A minibinder against a bacterial PAS domain S-box protein

The target is a bacterial PAS domain S-box protein, possibly a single domain of it.

Target sequence: MAEPALVFAEPSGVVRIWNSGAESLFGHPAAEAIGQTLDLIVPPDYRERHWAGYRAAMAASDGNIDHASFNIPALHRDGTVMRVEVRLLVLHDSRNRVAGAMAVFSADEETAPSLPRL

Starting binder: QLIISLSEKYKKENIRAYLVIIKLYKKNPANKPEDDDFAKFIKEIEKEFKKDGDFKKEYKKFL

The two are predicted to dock like this:
Amino acid sequence: MAEPALVFAEPSGVVRIWNSGAESLFGHPAAEAIGQTLDLIVPPDYRERHWAGYRAAMAASDGNIDHASFNIPALHRDGTVMRVEVRLLVLHDSRNRVAGAMAVFSADEETAPSLPRL
Amino acid sequence: QLIISLSEKYKKENIRAYLVIIKLYKKNPANKPEDDDFAKFIKEIEKEFKKDGDFKKEYKKFL
Repeated sequence: MAEPALVFAEPSGVVRIWNSGAESLFGHPAAEAIGQTLDLIVPPDYRERHWAGYRAAMAASDGNIDHASFNIPALHRDGTVMRVEVRLLVLHDSRNRVAGAMAVFSADEETAPSLPRL
Repeated sequence: QLIISLSEKYKKENIRAYLVIIKLYKKNPANKPEDDDFAKFIKEIEKEFKKDGDFKKEYKKFL
């Protein structure tokens, strides 16, 4: 079974977690992806819509985004655009401030991705 | 109390997300020294997990 792709980004959109599933799905090794923004995997013509949604999620202005699943276009390192299923979890720190978002991706349309077992 | 119990509906999945982040953060050789806000977030979450029996219960369920 393929390992789900896991990406965690700060509220700014800077990537801090990029697992082996994300390396396989998007083609970027973790060393390349960490420190970059999510533009790394967002096709140029989708970036405006992506960042509007991301900022709404980080501002907690649309509670329906947290734990939601959706199908989006994503950019592979080789320049191809693919459809992925994503589940977005908005995470908070101990002061209940938004700490960022974890995204779980799948390359197919079958089901929303699940978090892997530890 | 557990800082990640913002909603009873999603409590289990949120606990799993924090566990996954801690595990992946510790495995990633690109991580930076402690003066970074993300590193502070990780330490804060680990500290809360030491105090919280619900976290340990959820961790056992994943094994």

The 63-residue binder lays its first helix across the target's strands. Binder Y10, E13 and N14 gather at target H67, while A17, Y18 and I21 cover a nonpolar patch formed by target F8, L91 and M102. The second helix rests F38 on target F8, R16 and I17 and brings E44 to the target's D93–S94 loop. The third touches target L118.

All structures and binding outcomes here are computed, not measured. Each trial alters the baseline, the best binder so far.

1. Relative to the baseline, E13Q makes the predicted interaction weaker. In the first helix, E13 forms a salt bridge with target R87, hydrogen-bonds to H67 and touches L89. Glutamine has a similar shape but no charge, suggesting that the salt bridge matters, although the variant cannot be placed reliably.

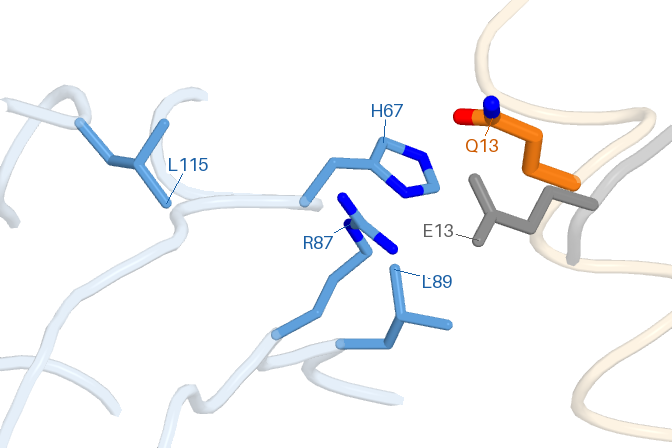
E13Q near target H67, R87 and L89, with the old side chain gray, the new one orange and target residues blue. Dashes in these pictures mark polar contacts in a single prediction; the text follows the consensus of the predictions, so the two can differ.

2. E13K with I21A weakens predicted binding. Again the position of the binder is uncertain. Lysine would bring a positive charge toward target R87, and alanine would withdraw most of the side chain that meets target F8 and M102. Either could be responsible.

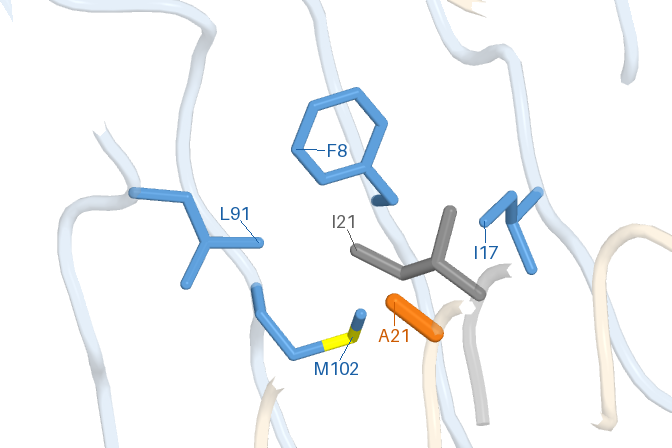
I21A with target F8, I17, L91 and M102.

3. Introducing L24F and E44D raises predicted affinity. F24 keeps leucine's contact with target I17 but leaves N19. The shorter D44 still hydrogen-bonds to target S94 and no longer crowds the like-charged D93, while binder Y25 gains a hydrogen bond to the target R16 backbone. Aromatic packing or reduced repulsion may help, but the effects are not separated. Both substitutions enter the baseline.

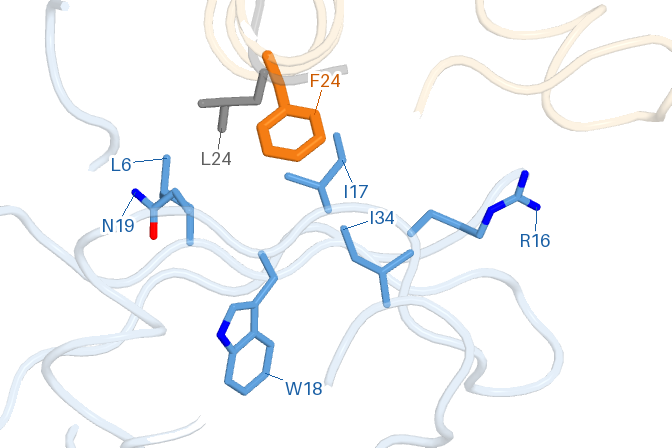
L24F among target R16, I17, N19 and I34.

4. Versus the baseline, L6F with E13V is predicted to bind worse. Binder L6, in the opening loop, touches target H92, whereas F6 finds no lasting partner. V13 retains target L89 but cannot form the polar bonds to H67 and R87. The binder shifts, and its Y10 and N14 also lose target H67.

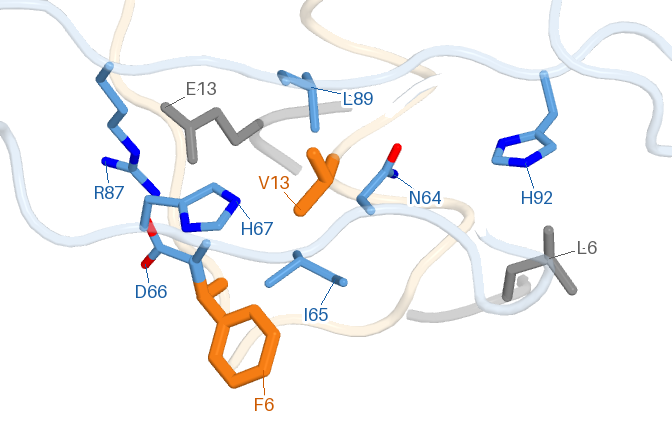
E13V and L6F with target H67, R87, L89 and H92.

5. The expectation for N14Q is essentially unchanged binding. The longer amide trades a hydrogen bond to target H67 for one to the V90 backbone, plausibly an even exchange. The baseline keeps N14.

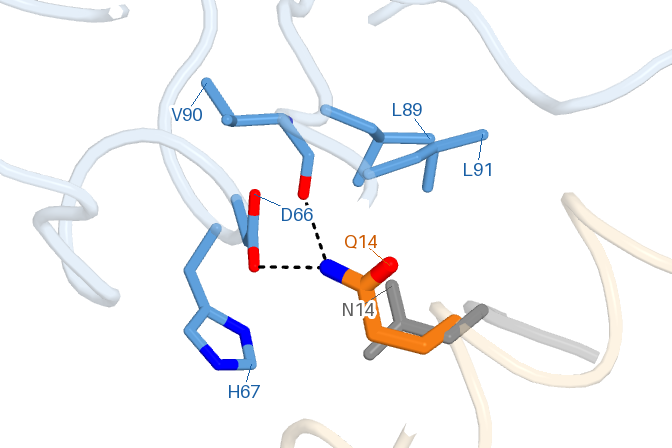
N14Q beside target H67 and V90.

6. Under Y10E and D44E, predicted affinity holds about steady. Binder residue 10 gives up aromatic packing on target H67 and hydrogen-bonds to N64 instead. E44 regains the backbone of target S94, while binder N14 and Y18 lose hydrogen bonds. Gains and losses may cancel, and neither substitution is kept.

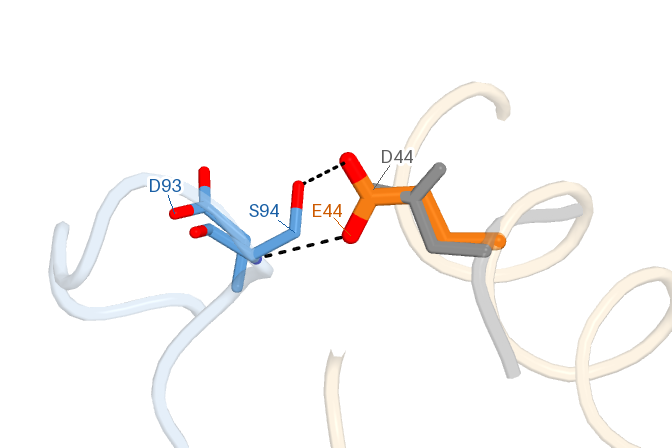
D44E beside target D93 and S94.

7. D37P makes the modelled interaction weaker than the baseline's. Neither residue holds a lasting target contact here, at the start of the second helix, so the cause may be indirect. Proline restricts the backbone, and binder Y25 loses target R16 and I17 while V20 loses M102.

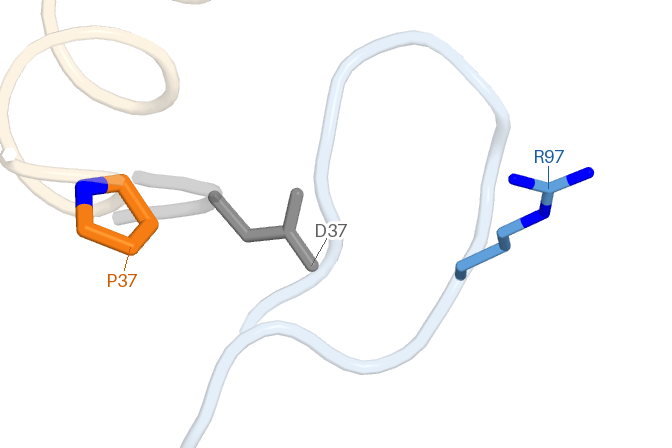
D37P with target R97.

8. E13V with Y18E greatly weakens predicted binding. No dependable arrangement emerges. Valine removes the charge that pairs with target R87, and glutamate replaces a ring lying on target L91 with a charge poorly suited to that nonpolar surface. Both changes may contribute.

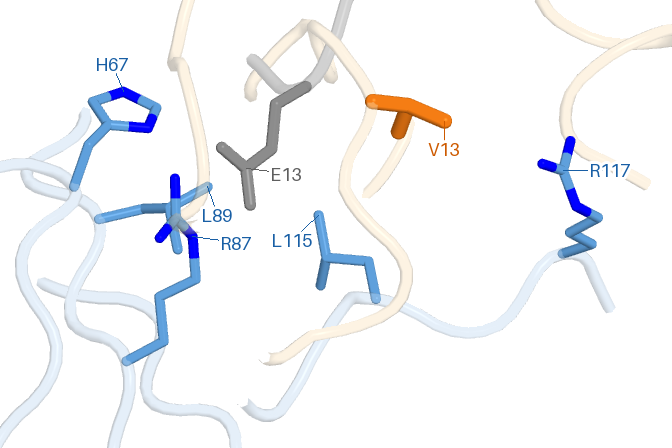
E13V near target H67, R87 and L89, with the variant laid onto the earlier design's pose.

9. Introducing I21L lowers predicted affinity. Isoleucine touches target F8, I17 and M102, but leucine misses I17, and binder A17 and V20 lose target L91 and M102. Since the two side chains are isomers, this patch appears sensitive to where the chain branches.

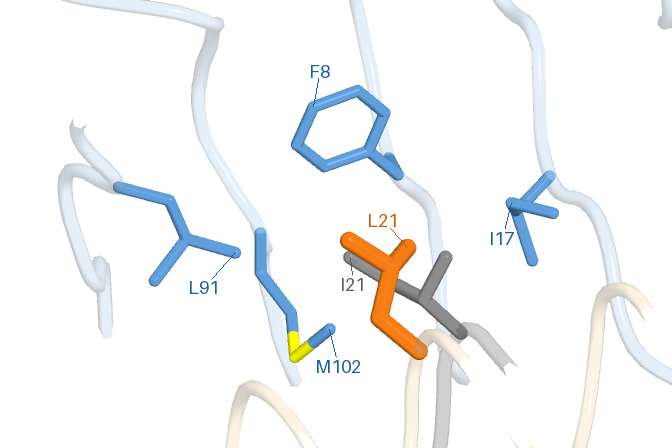
I21L with target F8, I17, L91 and M102.

10. Versus the baseline, Y18H is predicted to bind better. The smaller ring preserves both the packing on target L91 and the hydrogen bond to the H92 backbone, so local contacts do not explain the gain. Elsewhere, binder F38 recovers target I17, and binder D36 no longer sits close to the like-charged target E10. H18 is carried forward.

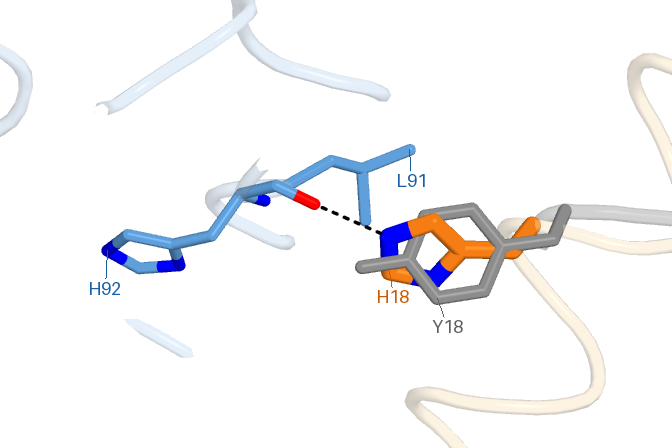
Y18H beside target L91 and H92.

11. I21V is expected to weaken binding. One carbon shorter, valine keeps target F8 and I17 but falls short of M102, and binder Y25 loses target R16 and I17. The patch is probably less completely filled.

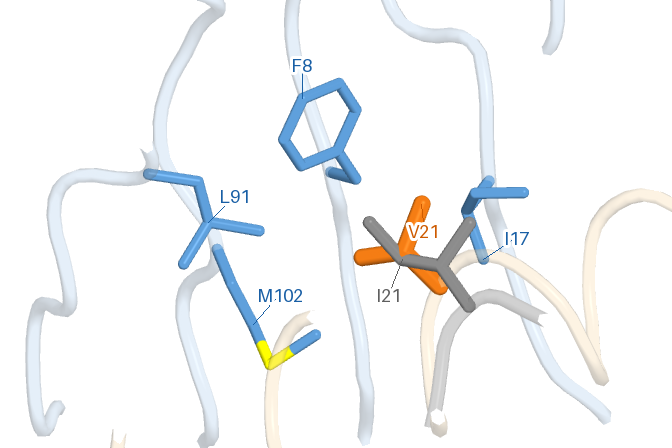
I21V with target F8, I17, L91 and M102.

12. Under H18S and V20I, computed affinity goes down. Serine only grazes target L91 and loses the hydrogen bond to H92. The bulkier I20 exchanges target L6 for P116, and binder E13 slips from target H67. Losing the ring is a plausible cause, but V20I is not tested separately.

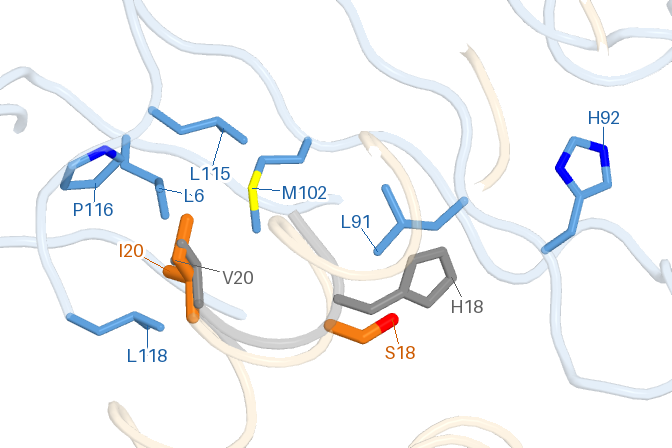
V20I and H18S with target L6, L91, H92, M102 and P116.

13. Relative to the baseline, L6K with N14Q makes the predicted interaction stronger. N14 now makes only glancing contacts, whereas Q14 reaches far enough to hydrogen-bond to both target H67 and the V90 backbone. Binder residue 6 has no lasting partner before or after. Because N14Q alone is neutral on the earlier baseline, the gain may depend on K6 or H18. Both substitutions are retained.

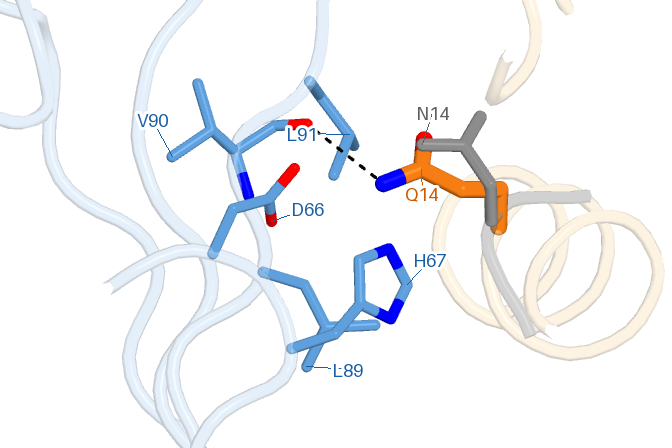
N14Q with target H67, V90 and L91.

14. K32Y with D36T weakens modelled binding. In the loop after the first helix, Y32 packs against target R16 and hydrogen-bonds to its backbone, contacts that lysine lacks. Neutral T36, however, forfeits the salt bridge to that arginine, a loss that may outweigh them.

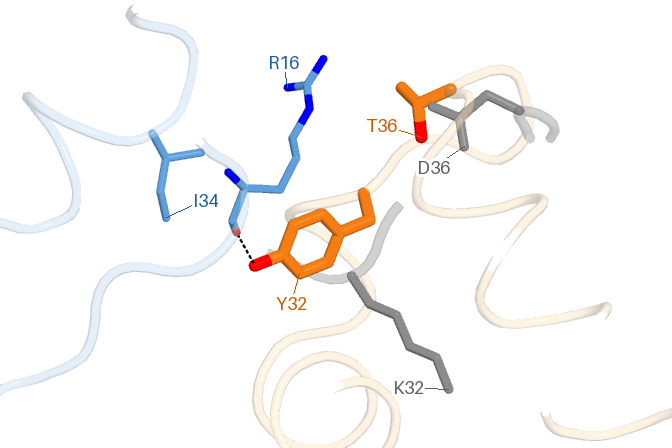
K32Y and D36T with target R16 and I34.

15. Introducing F38E sharply lowers predicted affinity. Phenylalanine lies against target F8 and R16. Glutamate forms a salt bridge with R16 but abandons F8 and approaches the negative target E10, while binder Q14 loses target H67. The new ion pair apparently cannot repay the lost packing and added repulsion.

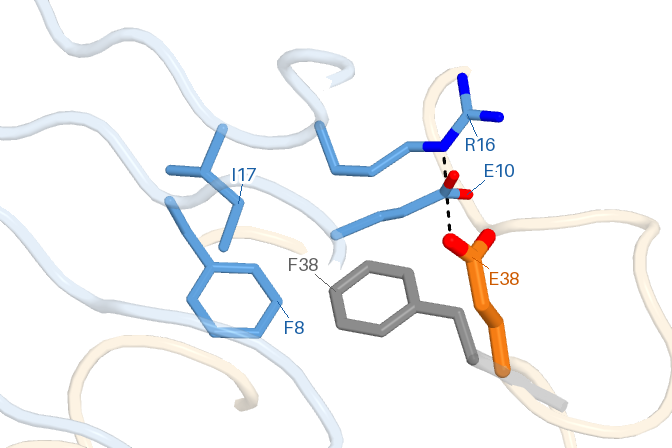
F38E among target F8, E10, R16 and I17.

16. Versus the baseline, I21V with K32Y is predicted to bind about equally well. V21 exchanges target M102 for L91, and Y32 adds packing on target R16, this time with binder D36 present. Tyrosine may offset the cost of valine seen in trial 11, although the baselines differ. Neither substitution is kept.

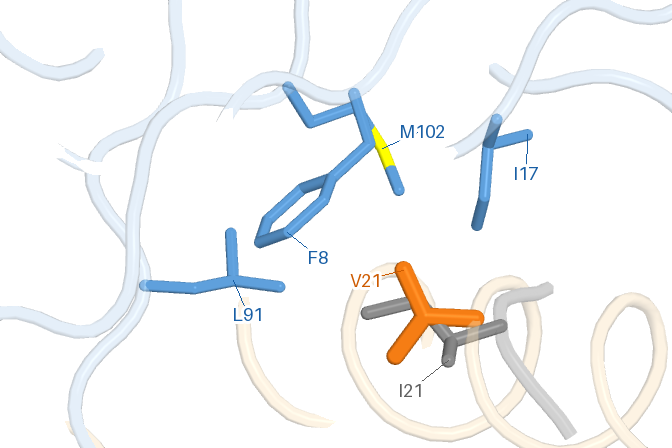
I21V beside target F8, I17, L91 and M102.

The best design is that of trial 13, carrying L6K, N14Q, Y18H, L24F and E44D. It is predicted to bind far better than the starting binder, with a confidently modelled interface.

Final binder: QLIISKSEKYKKEQIRAHLVIIKFYKKNPANKPEDDDFAKFIKDIEKEFKKDGDFKKEYKKFL

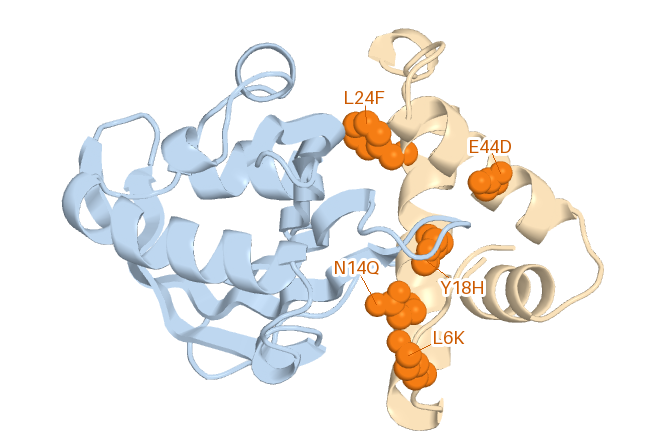
The final complex, with the target pale blue, the binder pale orange and side chains that differ from the start as orange spheres.

The predictions favor a closely fitted nonpolar center with polar contacts around it. At the center, they favor isoleucine at binder position 21 against target F8, I17 and M102, phenylalanine at 38 against target F8 and R16, and a ring at 18, preferably histidine, against target L91. At the edge, they favor glutamate at 13 facing target R87 and H67, and probably aspartate at 36 facing target R16. Q14, F24, D44 and K6 belong to the best design, but each arrives with a second substitution, so its own value is uncertain. The changes to avoid are removing or reversing the charge at 13, placing an acid at 38 beside target E10, putting proline at 37, and reshaping or shortening residue 21 without compensating contacts.